# Substitutions in a nanobody directed at a bacterial DUF429 protein

The nanobody covers a largely helical surface of a bacterial DUF429 domain-containing protein, where alanines and leucines lie among a few polar and charged side chains.

Target sequence: MATARERTIRALAAAGRPSCVGIDLAGVERRETGVAVLVDGRLELLTSAGPDAEILALATLAGPGGTVAINSPLTRPLGRCCLEDDCPCRDDPGTRSRQLERELARMRVPALATALLKVLARRGERIATAMRGAGIEPIEVYPYATLRLLGLPTAGKKTADGRRRIRRALKPLVPGLDRQHASEHRLDAIVCAYTAQLWREGRARAVGVPEEGLMIIPAATDLVPESKRRG

Starting nanobody: QVQLQESGGGLVQAGGSLRLSCAASGSTSNIFMTGWYRQAPGKQRELLASINILDITLYADSVKDRFTISRDNAKNTVYLQINSLKPEDTAVYYCNSLKLDSSGDTEHYWGQGTQVTVSS

Predicted starting complex, target first:
């Protein structure tokens, strides 16, 4: 007997529409990874996954012309072959962060250096590599950066009240949200998928340098007022 | 270790159909995605369709109205139904499976291919 999740996945696959898949990646398989799928801006699937194989399978829901966005470092700082403190291939002991993280800091968006997120970053690199093997080029996103740069609530995701505030702020941007329970990881997955949507619509930009890895963030609207963008 | 064997190719007239099979043997338990590719002489190998462990399918635009991918887990076999065949579909057809090994690394396995020839 097919579950509601299985029926939804089948319907999305059969429709084959380009979709935005957001993934809030956990560092290990035993912890919750959030997964969200937006089709034409509407939330059509909100679920959780654990194993890499399941995450990879769900990512294919993006389809041709769709976009997969992942909350995880997908690359490492240039000059490193691993993220260990004693990396044997590193000639420069000061290399702990990527350019994109330093650019976020200049925008007053705090981000941890990639070397401080070893477990997550290793998984993220492995997942991104596997996705490329399946023909999917994921983008790296950061839900906190997206919320902060859009002027949306960021605080209190660990409490029910904080999650409700974030959900309420997202509701006008993501139709279909109110019909589903959302853990903090599922909320972050929605924000990942929404960032993928902004990217597809030309309303986002990249930070970092291509040879080290890019992160996608909303366009800086505080420097270009909405009235001026419309002409 | 995984071995993939394609079968079901052959000579067929334009407008005809074939059902290709990709049978997997060996250590198949962690295969999470299987795809069908084709390669005509002098051309690049192209992805036609894929199916994964959640039965999510993807199709290349060039074939999505004519080809159907499916799987039978009991037989460890993935099928490609190819309909309304045209001479341009003449190629060697390959299956490819992606497997996560015991250390979590991704492994790629290819079959040896099956020839499909479509006469006008």
């Amino acid at each position: 007997m097919a579950t509601a999740r299985e029926r939804t996945i089948r319907a999305l696959a059969a429709a084959g529409r380009p979709s935005c898949v957001g993934i809030d990646l956990a560092g290990v398989e035993r912890r919750e990874t959030g997964v969200a799928v937006l089709v034409d801006g509407r939330l059509e699937l909100l679920t959780s996954a654990g194993p890499d194989a399941e995450i990879l399978a769900l990512a294919t829901l993006a389809g041709p012309g769709g976009t997969v966005a992942i909350n995880s470092p997908l690359t490492r700082p240039l000059g490193r072959c691993c993220l260990e403190d004693d990396c044997p291939c590193r000639d420069d002991p000061g290399t702990r962060s990527r350019q994109l993280e330093r650019e976020l800091a200049r925008m007053r968006v705090p981000a941890l250096a990639t070397a401080l997120l070893k477990v997550l970053a290793r998984r993220g690199e492995r997942i991104a590599t596997a996705m490329r093997g399946a023909g999917i080029e994921p983008i790296e996103v950061y839900p906190y950066a997206t919320l902060r740069l859009l002027g949306l609530p960021t605080a209190g995701k660990k409490t029910a009240d904080g999650r409700r505030r974030i959900r309420r702020a997202l509701k006008p941007l993501v139709p279909g949200l109110d019909r589903q329970h959302a853990s903090e990881h599922r909320l972050d997955a929605i924000v990942c998928a929404y960032t993928a949507q902004l990217w597809r619509e030309g309303r986002a930009r990249a930070v970092g340098v291509p040879e080290e890895g890019l992160m996608i963030i909303p366009a800086a609207t505080d420097l270009v007022p909405e009235s001026k963008r419309r002409g | 270790q995984v071995q993939l064997q394609e079968s079901g190719g052959g000579l067929v007239q334009a407008g005809g159909s074939l059902r290709l099979s990709c049978a997997a043997s060996g250590s198949t338990s962690n295969i999470f995605m299987t795809g069908w590719y084709r390669q005509a002489p002098g051309k690049q190998r192209e992805l036609l369709a894929s199916i994964n462990i959640l039965d999510i399918t993807l199709y290349a635009d060039s074939v999505k109205d004519r080809f159907t991918i499916s799987r039978d887990n009991a037989k460890n076999t993935v099928y490609l139904q190819i309909n309304s065949l045209k001479p341009e579909d003449t190629a060697v057809y390959y299956c490819n499976s992606l497997k996560l090994d015991s250390s979590g690394d991704t492994e790629h396995y290819w079959g040896q291919g099956t020839q499909v020839t479509v006469s006008s």

Nothing here was made or assayed; all structures and binding effects are predictions. Numbering runs sequentially along each chain and follows no antibody scheme. Substitutions are always in the binder, and each mutant is built on and compared with the incumbent, the best design up to that point.

## 1. G104P

Consider G104P, which replaces a CDR3 glycine that only grazes target R126. Predicted affinity rises relative to the starting design, and the mutant becomes the incumbent. The proline rests against target T129, and binder L98 gains contact with target G133. Its ring may add nonpolar surface while stiffening the loop.

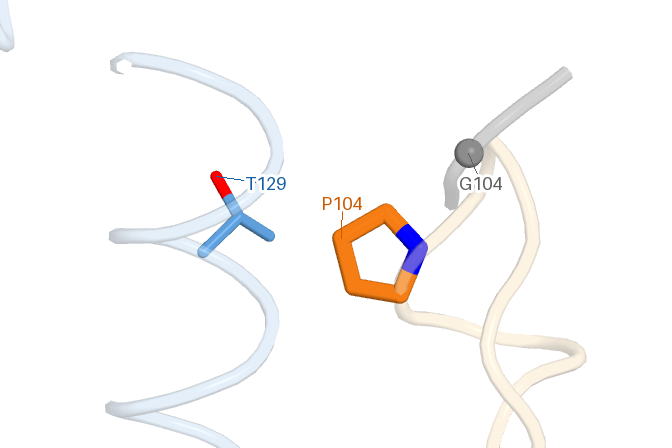
G104P beside target T129, with the old side chain gray, the new one orange and target residues blue. Here and below, any dashes link polar atoms that lie close in one sampled model; only those that persist from model to model count as bonds in the text.

## 2. S103D

S103, in CDR3, has no consistent contact with the target. The binder with S103D is a weaker predicted hit and is dropped. The aspartate brushes target R126, but despite their opposite charges no salt bridge appears. The contacts do not explain the decline.

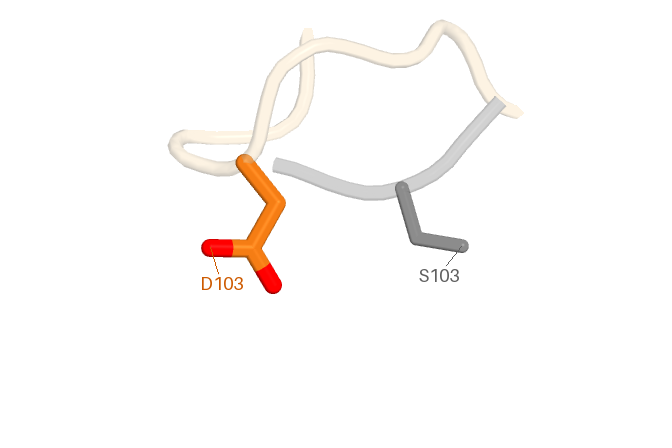
S103D, with no target residue near enough to draw.

## 3. L98Y/L100Y

In CDR3, L98 lies against target G133 and A134, and L100 against target D52 and L56. Predicted binding with L98Y/L100Y improves, and both tyrosines are carried forward.

Each keeps the leucine's contacts and also reaches target A130. Y98 hydrogen-bonds to the A130 backbone and Y100 to target D52, while binder F32 loses target A53. Tyrosine probably suits this patch because its ring can lie over small residues while its hydroxyl finds a polar partner. The two contributions are not separated.

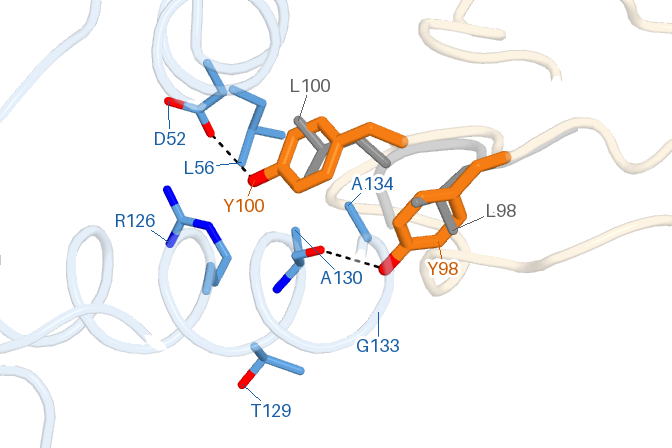
L98Y/L100Y among target D52, L56, A130, G133 and A134.

## 4. T57I/P104G/D105N

T57, in CDR2, grazes target A13, while P104 and D105, in CDR3, have no steady partner in the incumbent. The effect of T57I/P104G/D105N is to boost predicted binding. This becomes the incumbent, reversing the earlier proline substitution.

I57 still only grazes A13, G104 brushes target R126, and N105 stays unengaged, but binder T106 now meets target A130. Restored flexibility or the loss of a charge may let CDR3 settle differently, though no single substitution can be credited.

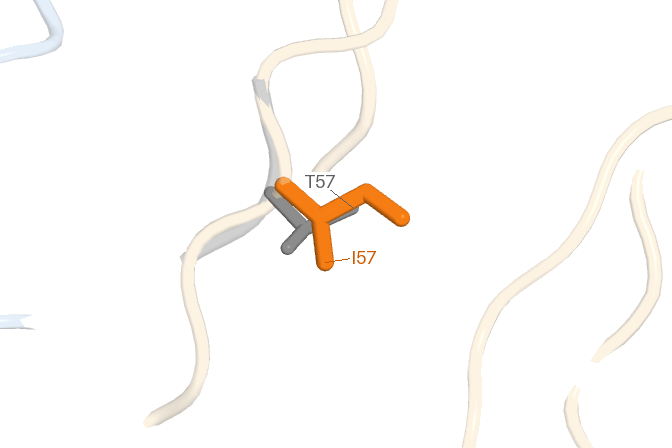
T57I, with no target residue near enough to draw.

## 5. F32R/I57W

F32, in CDR1, sits against target L56, and I57 lightly contacts target A13. With F32R/I57W engineered in, the target is predicted to find a far looser partner, and the mutant is rejected. No reliable binding geometry emerges. Arginine brings a charge to a nonpolar contact and tryptophan adds considerable bulk, so either could be responsible.

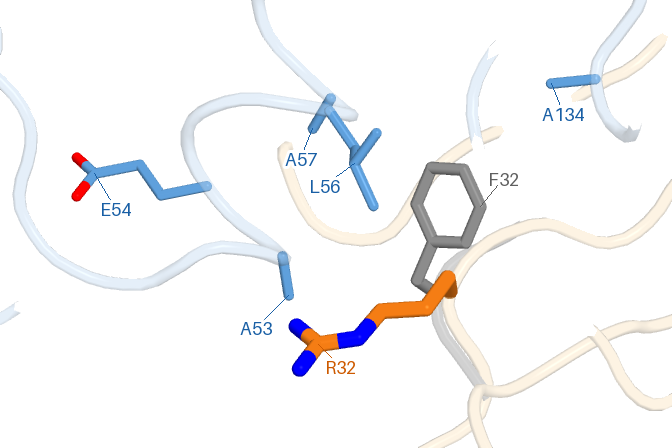
F32R overlaid on the incumbent's pose, near target A53, L56 and A57.

## 6. L58H

Consider L58H, at a CDR2 leucine that skims target T60 and G63. Predicted affinity falls, and the leucine stays. Histidine retains only a faint contact with T60, and binder Y98 no longer rests on target A130. This peripheral position may influence how the whole binder sits.

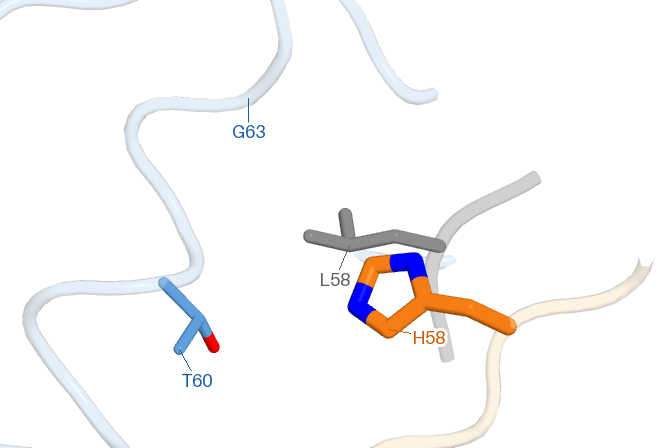
L58H beside target T60 and G63.

## 7. N30G/Y100L/T106V

N30, in CDR1, has no steady target contact. Y100 hydrogen-bonds to target D52 and touches L56 and A130, and T106 also touches A130. The binder with N30G/Y100L/T106V is a much weaker predicted hit and is set aside.

G30 remains unengaged. L100 picks up target A53 but loses A130 and the hydrogen bond, while V106 adds target G133. Binder Y98 loses its hold on A130, and binder M33 leaves target A134. The added nonpolar contacts apparently cannot make up for disturbing both tyrosine sites.

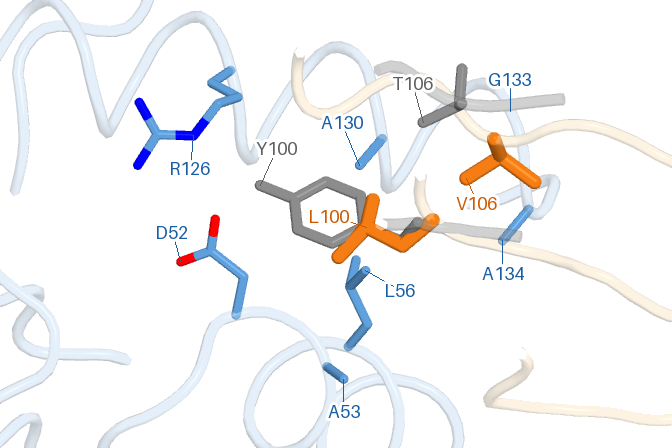
Y100L and T106V among target D52, A53, L56, A130 and G133.

## 8. F32S/I57V

This mutant shrinks F32, which meets target L56, and I57, at the fringe of target A13. Predicted binding with F32S/I57V worsens sharply, so neither is kept. The complex cannot be modelled with confidence. Since isoleucine to valine is a mild change and threonine was tolerated there, loss of the phenyl ring is the likelier cause, consistent with mutant 5.

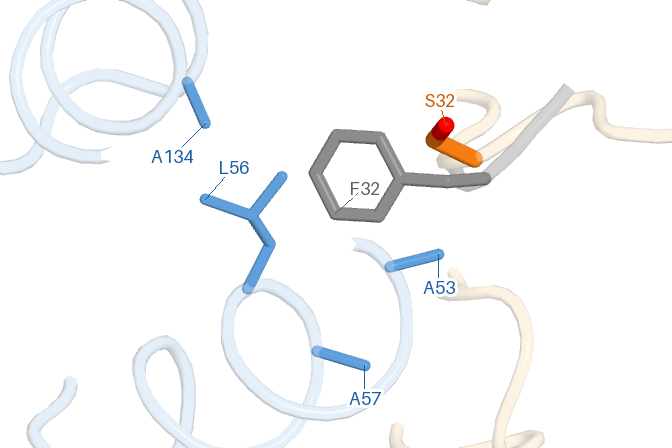
F32S overlaid on the incumbent's pose, near target A53, L56 and A57.

## 9. N30G/Y98L/S102P

Neither N30 nor S102, in CDR3, steadily touches the target, whereas Y98 spans target A130, G133 and A134 and hydrogen-bonds to the A130 backbone. N30G/Y98L/S102P greatly reduces predicted binding and is discarded.

L98 keeps only A134, P102 grazes target R126, and G30 has no partner. Losing the tyrosine's reach is a plausible cause, although the glycine and proline could also reshape their loops.

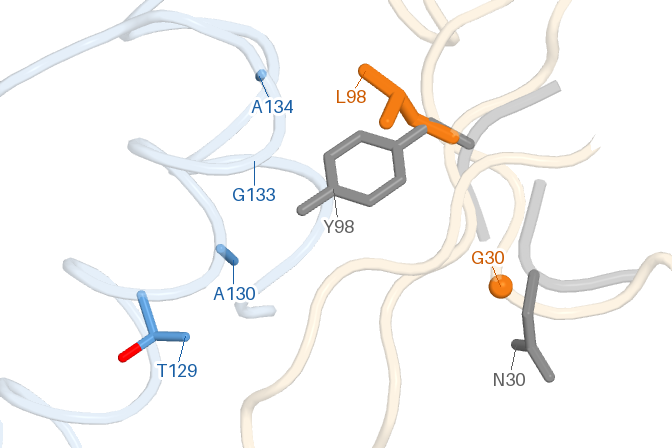
Y98L and N30G, with target T129, A130, G133 and A134.

## 10. L58H/Y100L/T106V

Binder L58 skims target T60 and G63, Y100 links target D52, L56 and A130, and T106 meets A130. If L58H/Y100L/T106V is introduced, the target is expected to find a looser partner, so the incumbent stands.

H58 hydrogen-bonds to the T60 backbone, V106 adds target G133, binder F32 reaches target A134, and binder G104 forms a main-chain hydrogen bond with A130. However, L100 loses A130 and the bond to D52, binder Y98 releases A130, and binder M33 leaves A134. The new bonds seem not to replace those of the tyrosines.

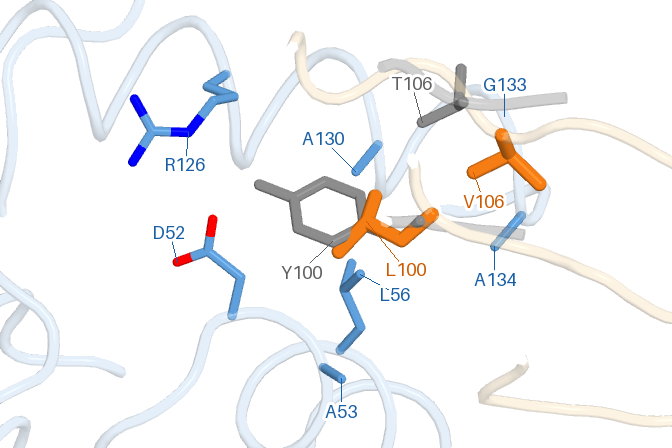
Y100L and T106V among target D52, L56, R126, A130 and G133.

## 11. L58H/Y100L

Consider L58H/Y100L, which again replaces the leucine near target T60 and the tyrosine bonded to target D52, but leaves binder T106 intact. Predicted affinity is lowered, and the pair is not adopted.

H58 lies against T60 and bonds to its backbone. L100 contacts target D52, A53 and L56, without the hydrogen bond or A130. Binder Y98 keeps its contacts, suggesting that T106V disturbed them in mutants 7 and 10. Because L58H is unfavorable alone, the cost of Y100L remains uncertain.

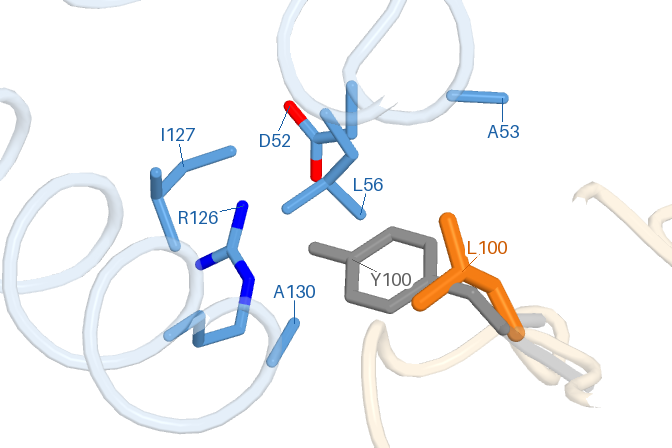
Y100L among target D52, A53, L56 and A130.

## 12. L54Y/L58I/S103H

L54, in CDR2, nestles against target A57 and L58. The binder's own L58 skims target T60 and G63, and S103 grazes target R126. The binder with L54Y/L58I/S103H is a far weaker predicted hit and goes no further. Its placement on the target is unreliable. Tyrosine may be too large for the leucine's site, but the other substitutions could contribute.

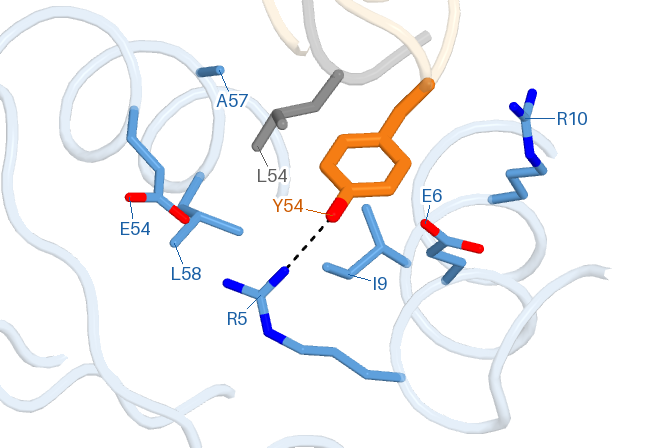
L54Y near target R5, I9, E54, A57 and L58.

## 13. Y98E

Y98 covers target A130, G133 and A134 and bonds to the A130 backbone. Predicted binding with Y98E worsens greatly, and the tyrosine is retained. No dependable pose is found. This single substitution shows the position's importance: glutamate probably covers the small, uncharged residues poorly, and its carboxylate cannot donate a hydrogen bond to a backbone carbonyl.

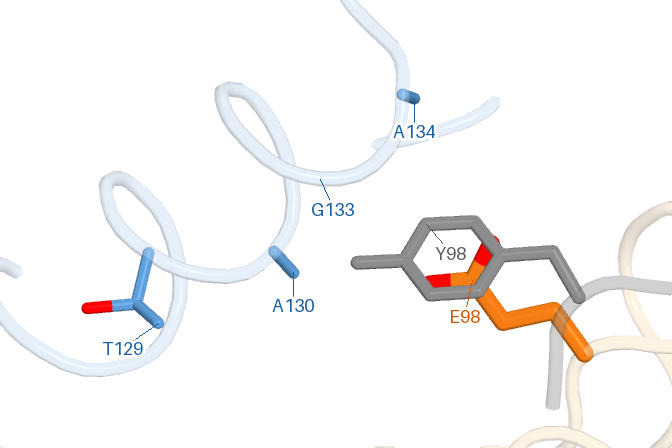
Y98E facing target T129, A130, G133 and A134.

## 14. N30G/Y98L

This pair replaces the unengaged N30 and Y98, which spans target A130 to A134, while leaving binder S102 alone. N30G/Y98L strongly reduces predicted binding and is rejected.

L98 again holds only A134, which binder F32 now also touches. The proline in mutant 9 is therefore not needed for a large decline. The lost tyrosine contacts offer a reason, but every mutant with N30G fares much worse, so an effect on CDR1 shape cannot be excluded.

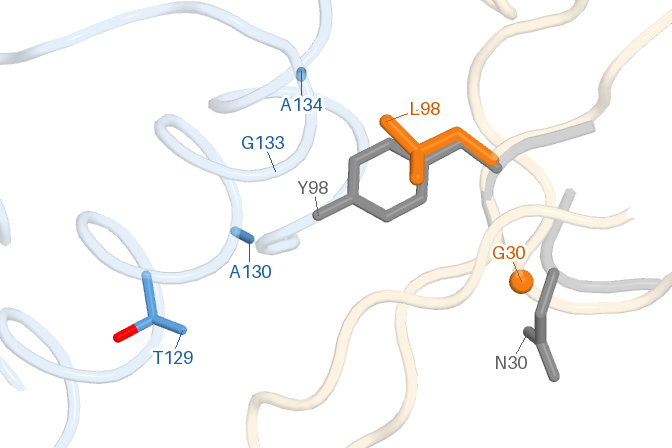
Y98L and N30G, with target T129, A130, G133 and A134.

## 15. L54I/I56G/Y100R

In CDR2, L54 contacts target A57 and L58, and I56 contacts target I9 and L61; in CDR3, Y100 bonds to target D52. With L54I/I56G/Y100R engineered in, the target is predicted to find a much looser partner, and the incumbent remains.

No trustworthy complex results. Arginine could in principle pair with D52, but glycine removes a hydrophobic side chain entirely and isoleucine shifts the branching at position 54. Their effects cannot be disentangled.

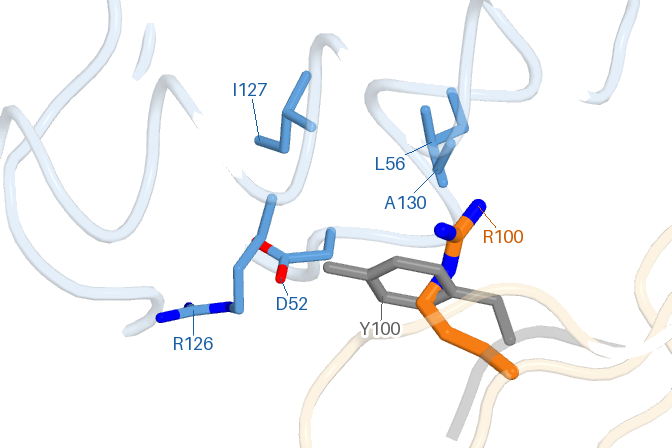
Y100R overlaid on the incumbent's pose, near target D52, L56, R126 and A130.

## 16. L54Q/L58V

Consider L54Q/L58V, which replaces the leucine against target A57 and L58 and the one bordering target T60 and G63. Predicted affinity falls steeply, and both leucines stay. The binder's orientation is left uncertain. A polar amide is probably ill suited to the nonpolar site at position 54, though the shorter valine may share responsibility.

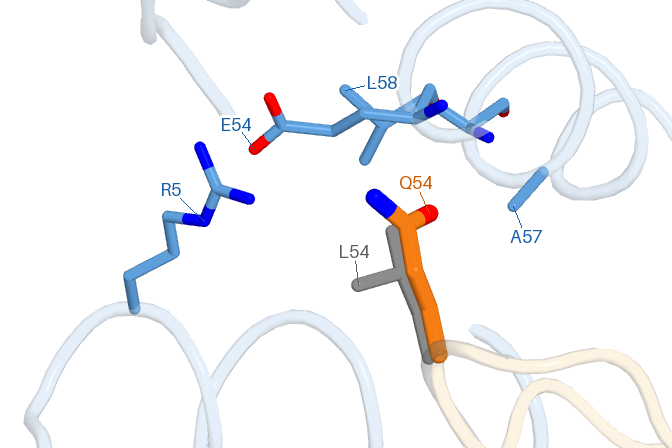
L54Q overlaid on the incumbent's pose, near target R5, E54, A57 and L58.

## What the predictions favor

The best design is mutant 4, which carries T57I/L98Y/L100Y/D105N relative to the start. It has a confidently modelled interface and far better predicted binding than the starting nanobody.

Final sequence: QVQLQESGGGLVQAGGSLRLSCAASGSTSNIFMTGWYRQAPGKQRELLASINILDIILYADSVKDRFTISRDNAKNTVYLQINSLKPEDTAVYYCNSYKYDSSGNTEHYWGQGTQVTVSS

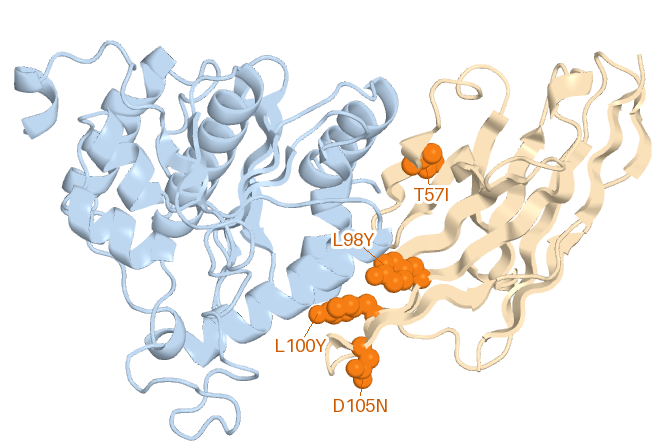
The final complex, with the target pale blue, the binder pale orange and side chains that differ from the start as orange spheres.

The predictions favor nonpolar coverage of the target helices, supported by well-placed hydrogen bonds. In CDR3, tyrosine suits position 98, covering target A130, G133 and A134 and bonding to the backbone, and position 100, bridging target D52, L56 and A130. Binder T106 adds contact with A130, and binder H108 bonds to the G133 backbone.

In CDR1 and CDR2, the favored side chains are mostly hydrophobic: F32 against target L56, L54 against target A57 and L58, and I56 against target I9 and L61, although these were varied only in combination. Binder M33, I53 and N52 were never varied; they meet target A134, A53 and A57, respectively, with N52 hydrogen-bonding to the A57 backbone and to target T60.

Single substitutions argue against glutamate at binder position 98, histidine at 58 and aspartate at 103. Combined ones caution against glycine at 30, returning either tyrosine to leucine, and making the hydrophobic contact residues polar, much smaller or bulkier.